Editing a minibinder against a Bacillales rRNA methyltransferase

The target is an rRNA adenine N-6-methyltransferase family protein from Bacillales, possibly a single domain of it.

Target sequence: MANIPFSITTPILRMLMDAPASSFQRAALILDYGAAKGLTVRLIRHPRLLIWRTGFDIELVKLIPRRYFAPPPSVDTAMVLIRRKAQPPVAPKHSHTFAALAEYALKRPDLPLHAALQGIFTPPQMKHLVRCLGISRDIPACALNERQWGIVFQTMLERVESYRWPRPQRKK

Starting binder sequence: PDFVLIIPYSLWPDDPDAPGPVVVPFDEGRSVEVRRGNTTLSVEYDPELDNFTIRIRSDRYQNDFVYRDGELTVRSTRIDDDD

Computed backbone of the complex, before any changes:
Amino acid sequence: MANIPFSITTPILRMLMDAPASSFQRAALILDYGAAKGLTVRLIRHPRLLIWRTGFDIELVKLIPRRYFAPPPSVDTAMVLIRRKAQPPVAPKHSHTFAALAEYALKRPDLPLHAALQGIFTPPQMKHLVRCLGISRDIPACALNERQWGIVFQTMLERVESYRWPRPQRKK
Amino acid sequence: PDFVLIIPYSLWPDDPDAPGPVVVPFDEGRSVEVRRGNTTLSVEYDPELDNFTIRIRSDRYQNDFVYRDGELTVRSTRIDDDD
Repeated sequence: MANIPFSITTPILRMLMDAPASSFQRAALILDYGAAKGLTVRLIRHPRLLIWRTGFDIELVKLIPRRYFAPPPSVDTAMVLIRRKAQPPVAPKHSHTFAALAEYALKRPDLPLHAALQGIFTPPQMKHLVRCLGISRDIPACALNERQWGIVFQTMLERVESYRWPRPQRKK
Repeated sequence: PDFVLIIPYSLWPDDPDAPGPVVVPFDEGRSVEVRRGNTTLSVEYDPELDNFTIRIRSDRYQNDFVYRDGELTVRSTRIDDDD
């Protein structure tokens, strides 16, 4: 079960990284170790995490053992540093369209890439895309990192007719 | 419109008196001090070098988090309370 043992930190992370009008460039967070690891996982299964890592560099800097606090917390913590990217792979004006791609493609994050992007990329466009990425079309969608998703998005903008683009969800 | 540094502390227990996360915005300043109960948080940030120091002082401990040149040093110092 993908529970979020850091529910109190989730609203603050959304406040930091979901706010398009926010001007922050740098954040330092002391999180429980599990939450910090969740932000820096290799496999990106959740669309929100992809969106965050596309716009921001998120670094787990160091484990901070629980004994460093008085009173000690029940678990170890870690420092996480967040920096807004100066050169994000997705321009801010495209943020809503990228979010739509992320939601569409990661609805079933363990699907092969070609299946996750079915309906957007035609077979010839998919062949071109995987050649650009230098990967197998069968790699799971969650295995792409944020840089590779930037390439997917840019390819969509350049080669896919806009009527095929995924539609943004209305809420949440 | 410069920089916002946010330092949540998310490990507070389910105690209704436990302090919540601390958010420290740095609007045009390089240092901030925040007091919450008997705990004082102080932050110094050098935006040119991307260096910062975070000090969390409670009744019993001071914890220093020094980030310089891409490296984090953490020091915990016990505060003597024998008066």

All structures and outcomes here are computed, so every change in binding is a prediction and not a measurement.

Round 1 makes the edit Y45H in the starting binder, which serves as the template until a variant outperforms it. Predicted binding is about unchanged. Tyrosine at this site on strand 4 only grazes target R26, and histidine does the same. Elsewhere, binder D2 and I6 gain backbone hydrogen bonds with target R26 and I30, while binder V4 loses contact with target F24. The edit is not kept.

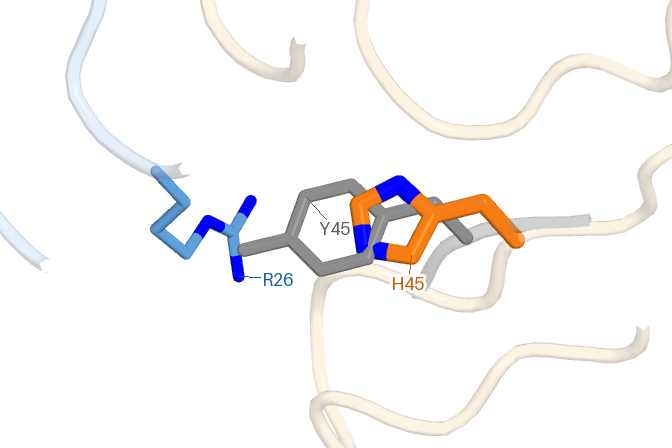
Binder edit Y45H beside target R26, with the old side chain in gray, the new one in orange and the target in blue. Here and below, any dashes link polar atoms that lie close in one sampled model; the description keeps to bonds found in a majority of the models.

Round 2 tries F3Y/P8M, and the variant performs about as well as the template in silico. On strand 1, F3 rests against target R26, whereas tyrosine only brushes target Q25 and R26. In the following loop, methionine trades proline's contacts with target I12 and L29 for one with I30. Binder Y9 also reaches target L31, and binder W12 reaches target F69 and P73. These gains and losses may offset one another, and the template stays.

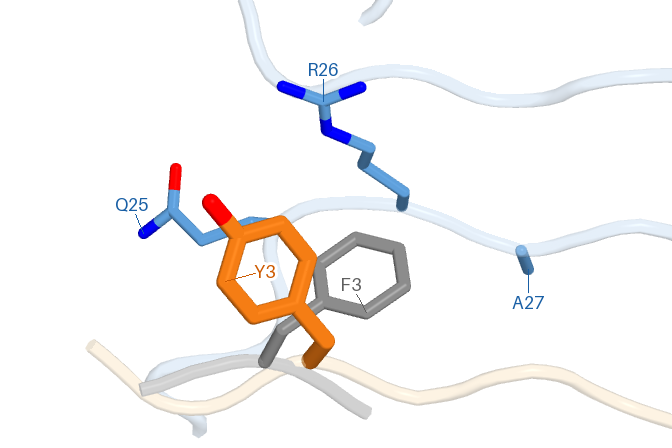
Binder edit F3Y with target Q25, R26 and A27.

Round 3 combines F3W/R60H/Y67W, giving a predicted loss. W3 extends beyond target R26 to A27 and A28, W67 lies against target L81 as tyrosine does, and loop position 60 makes no lasting contact in either form. The backbone bonds of round 1 appear again, but binder D50 loses its salt bridge to target R83, and binder F52 loses target L81. The bulkier rings may disturb these neighbors, although no single edit can be blamed. All three are dropped.

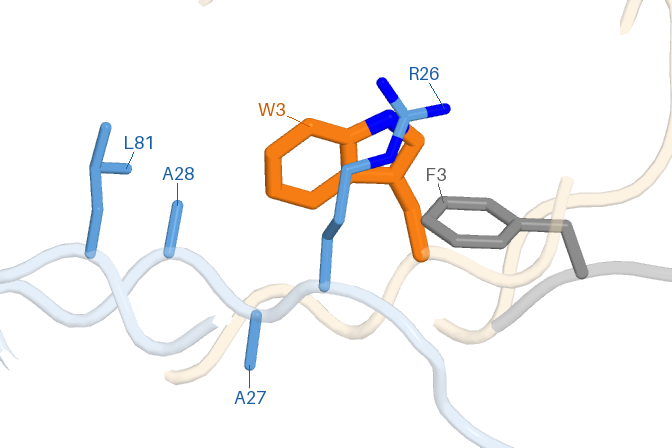
Binder edit F3W, with the old binder overlaid on the new pose, beside target R26, A27, A28 and L81.

Round 4 introduces V32G/Y45W, which outperforms the template in silico. The edited sites explain little: position 32 on strand 3 has no stable target contact before or after, and W45 skims target R26 much as tyrosine does. The new contacts lie on strand 1, where binder F3 meets target A28, binder V4 meets target L16, and binder I6 forms a backbone hydrogen bond with target I30. That bond also appears in rounds 1 and 3 without a benefit, so the added nonpolar packing is the likelier reason. Neither edit can be credited alone, and both enter the template.

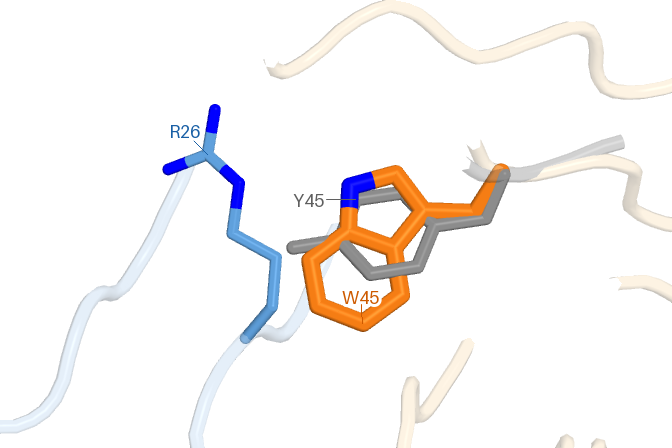
Binder edit Y45W with target R26.

Round 5 tests P25R, with no appreciable change in expected affinity. Neither proline nor arginine holds a contact with the target from this position on strand 2, so the new charge apparently finds no partner. The template retains P25.

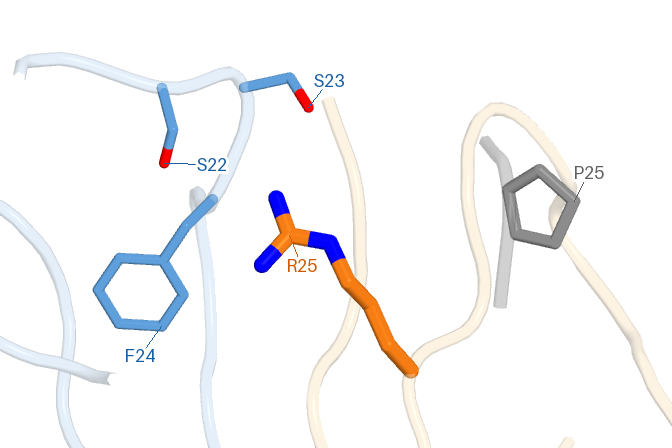
Binder edit P25R, with the old binder overlaid on the new pose, beside target S22, S23 and F24.

Round 6 places L72Q/S76F on strand 7, and the predicted loss is large. In the template, L72 lies against target K62, I64 and M79 and makes a backbone hydrogen bond to K62, while S76 lightly touches target Y68, F69 and A70. The variant cannot be placed reliably on the target, so its contacts are unknown. Polar glutamine may suit leucine's largely nonpolar site poorly, or phenylalanine may be too large for serine's place. Both edits are discarded.

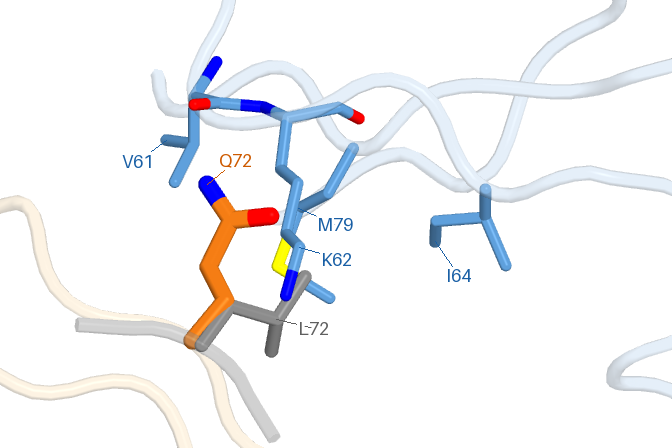
Binder edit L72Q, overlaid on the template's pose, with target V61, K62, I64 and M79.

Round 7 applies F65S/Y67V to strand 6, a pair expected to reduce affinity sharply. F65 covers a hydrophobic patch formed by target I30, I64, F69 and M79, and Y67 covers target V61 and L81. Neither smaller replacement keeps a steady contact. The binder shifts, gaining contacts with target Q25, F69 and A70 but losing those of its F3, V4 and F52 with target A28, L16 and M79, respectively. Removing so much nonpolar surface probably deprives the interface of its core. The template is unchanged.

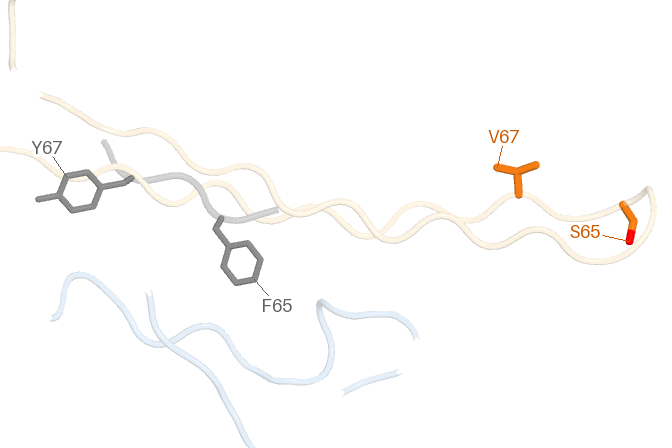
Binder edits F65S/Y67V, with the old binder overlaid on the new pose.

Round 8 makes the single edit D50Y, which underperforms in silico. From strand 5, aspartate forms salt bridges with target R26 and R83. Tyrosine can lean on the first of these arginines but offers no negative charge to either. Because the edit stands alone, it is good evidence that charge pairing matters here, and D50 stays.

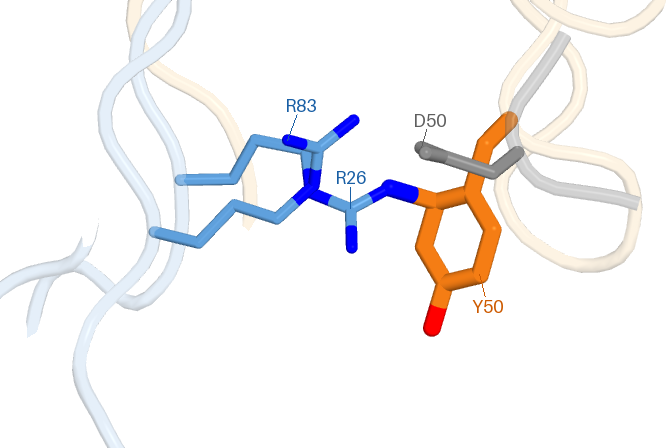
Binder edit D50Y with target R26 and R83.

Round 9 tries D2E/L5K/D50T, and the result is a predicted loss. E2 remains at the fringe of target Q25 and R26. K5 exchanges leucine's packing on target A28 for contact with target L16 and backbone bonds with target R26 and A28. Meanwhile, binder V4 loses target L16 and its backbone bond to A28, suggesting that strand 1 slips along the target. Neutral T50 forms neither salt bridge, though binder L49 gains a backbone hydrogen bond to target R26. The lost charge fits round 8, but the slip may also contribute. None of the edits is kept.

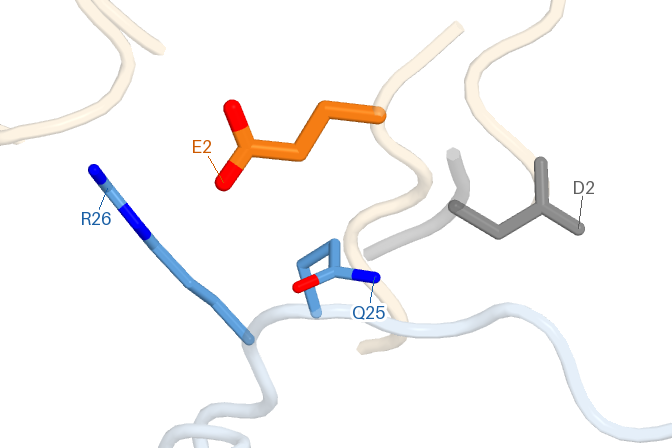
Binder edit D2E, with the old binder overlaid on the new pose, beside target Q25 and R26.

Round 10 makes I6V on strand 1, an edit expected to enhance affinity. Valine is one carbon smaller, yet it preserves the packing against target I12 and L29 and the backbone bonds with target A28 and I30. Elsewhere, binder P21 gains target M15, binder W45 gains target Q25, and binder S76 bonds to the backbone of target Y68. Binder L5 and L11 loosen from target A28 and I30. The smaller side chain plausibly lets the whole binder settle a little differently, and V6 joins the template.

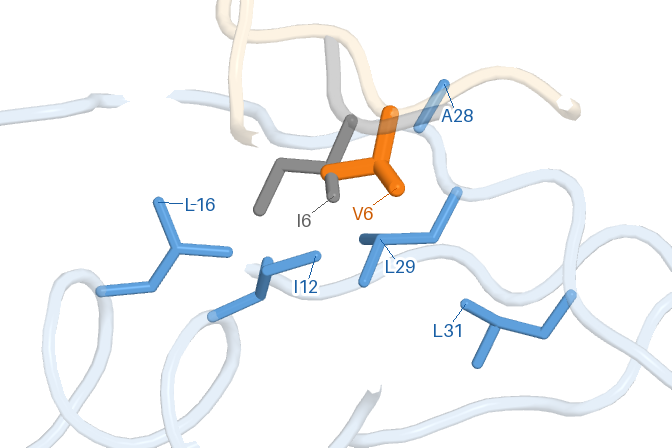
Binder edit I6V with target I12, L16, A28, L29 and L31.

Round 11 brings in D2A/P8V/S76V, which underperforms the new template in silico. A2 lacks the backbone bond that D2 makes with target Q25, and V8 only grazes target I30, where proline sits closely. V76 keeps target F69 but loses A70 and, having no hydroxyl, cannot repeat serine's bond to target Y68. The pose moves, drawing binder L11 and W12 onto the target while contacts made by binder P21, W45 and F65 are lost. Any of the edits could be responsible, and all are set aside.

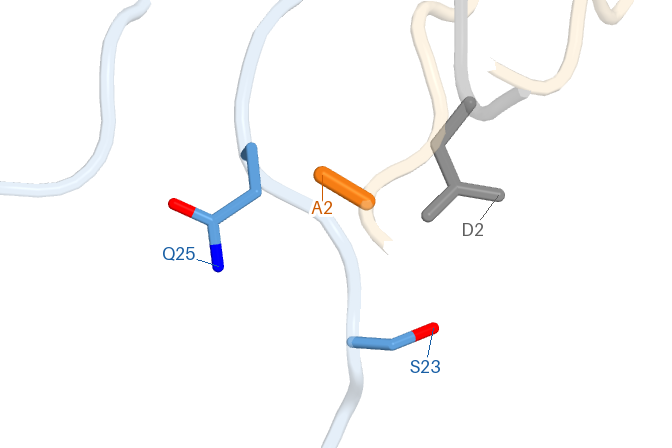
Binder edit D2A, with the old binder overlaid on the new pose, beside target S23 and Q25.

Round 12 tests S10L, which is expected to reduce affinity. In the loop after strand 1, serine sits against target P73, whereas leucine finds no lasting partner. Binder L5, I7 and P8 gain packing, but the contacts that binder P21, W45 and S76 acquire in round 10 disappear. The larger side chain may undo that seating, so the template keeps S10.

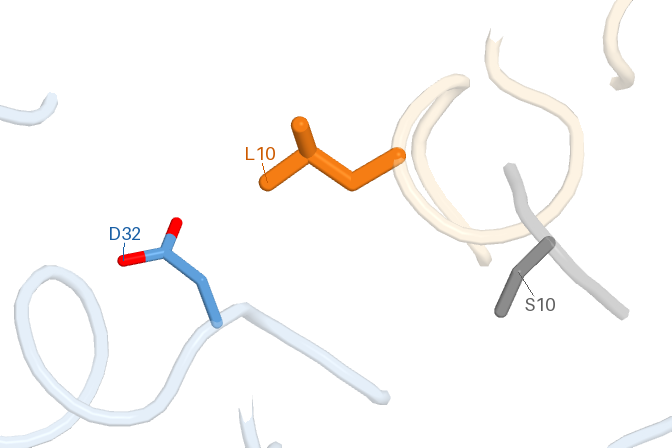
Binder edit S10L, with the old binder overlaid on the new pose, beside target D32.

Round 13 puts F3D/V6F on strand 1, for a predicted loss. D3 gives up the ring's packing on target R26 and A28 and forms a backbone bond with target Q25. F6 touches target A28 but loses valine's packing on target I12 and L29, along with its backbone bonds. The pose shifts, and the backbone bond to target R26 passes from binder V4 to L5. The strand appears to slide out of register, which probably accounts for the result. Neither edit is retained.

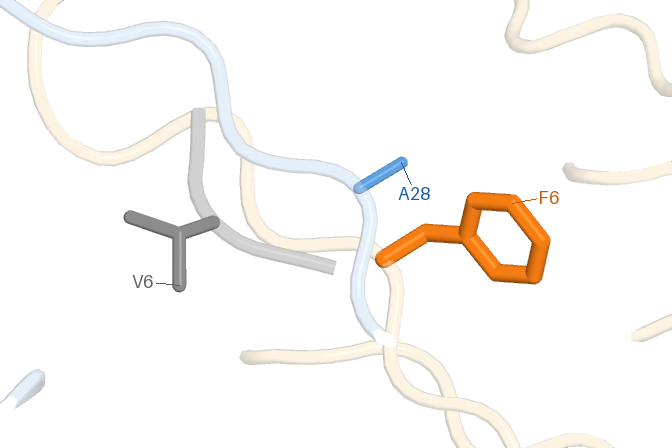
Binder edit V6F, with the old binder overlaid on the new pose, beside target A28.

Round 14 tries F3Y/V6F/Y9F, and this variant underperforms in silico. Y3 and F6 preserve the template's contacts at their positions, and F9 merely brushes target I8 from a loop site where tyrosine has no steady partner. However, binder P21 loses target I12 and M15, and binder W45 loses target Q25. Bulk at position 6 may hold these parts away, an inference consistent with round 10, though V6F is never tested alone. The template stands.

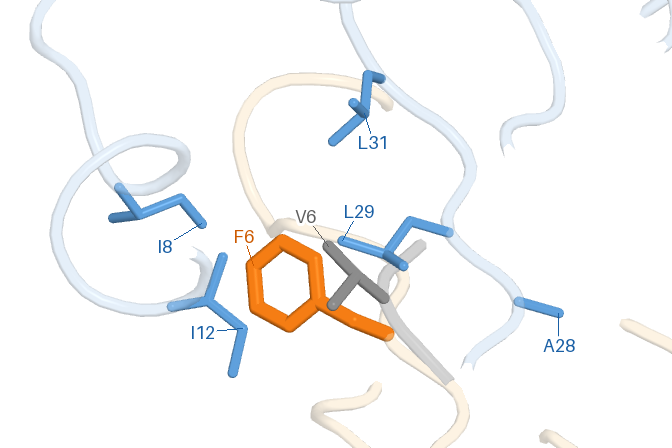
Binder edit V6F with target I8, I12, A28, L29 and L31.

Round 15 combines L5V/I7V/F65I, giving a predicted gain. V5 and V7 only skim target A28 and I30, like the residues they replace. I65 holds target I30 and F69 but gives up I64 and M79. Binder P8 gains target P73, binder S10 bonds to the backbone of target P71, and binder L72 gains target V61 while losing its backbone bond to target K62. Smaller, still hydrophobic side chains may allow a closer fit, and the branching of valine and isoleucine generally suits strand positions such as 5 and 65. The contributions cannot be separated, and all three edits enter the template.

This template is the best design overall. It carries L5V/I6V/I7V/V32G/Y45W/F65I, far outperforms the starting binder in silico, and has a confidently predicted interface.

Final binder sequence: PDFVVVVPYSLWPDDPDAPGPVVVPFDEGRSGEVRRGNTTLSVEWDPELDNFTIRIRSDRYQNDIVYRDGELTVRSTRIDDDD

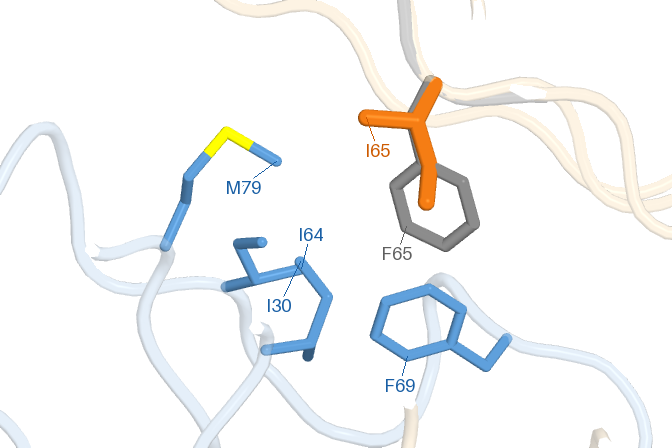
Binder edit F65I with target I30, I64, F69 and M79.



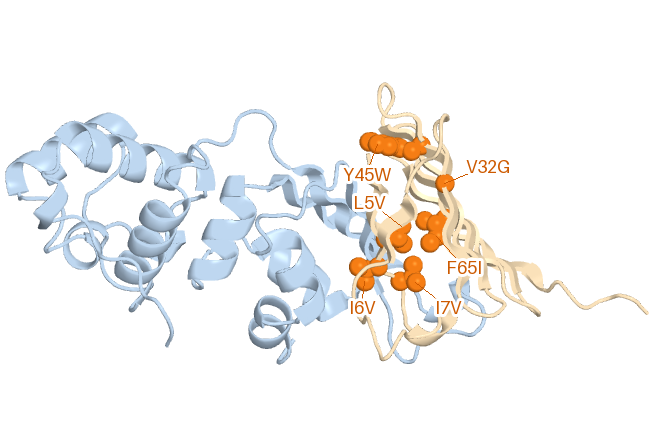
The whole final complex, with the target in pale blue, the binder in pale orange and side chains that differ from the start as orange spheres.

Against this target, the predictions favor a first strand that pairs backbone to backbone with the target: binder D2 with Q25, binder V4 with R26 and A28, and binder V6 with A28 and I30. They favor a compact hydrophobic residue at position 6, facing target I12 and L29, where valine outperforms isoleucine and both variants containing phenylalanine underperform. The best design also keeps an aromatic ring at position 3 over target R26 and A28.

The predictions further favor nonpolar cover for the target's sheet and adjoining residues. Binder F52 covers target A28, M79 and L81, binder I65 covers target I30 and F69, and binder Y67, L72 and V74 share target V61, I64, Y68 and their neighbors. Position 65 appears to need a hydrophobic side chain, though not an aromatic one. Around this core, the preferred residues are aspartate at 50, paired with target R26 and R83, and small polar serines at 10 and 76, bonded to the backbone of target P71 and Y68.

The changes to avoid, on these predictions, are removing the charge at binder position 50, adding bulk at 6 or 10, and shifting the register of strand 1. The largest predicted losses come from paired edits that put small or polar side chains into the hydrophobic face of strands 6 and 7.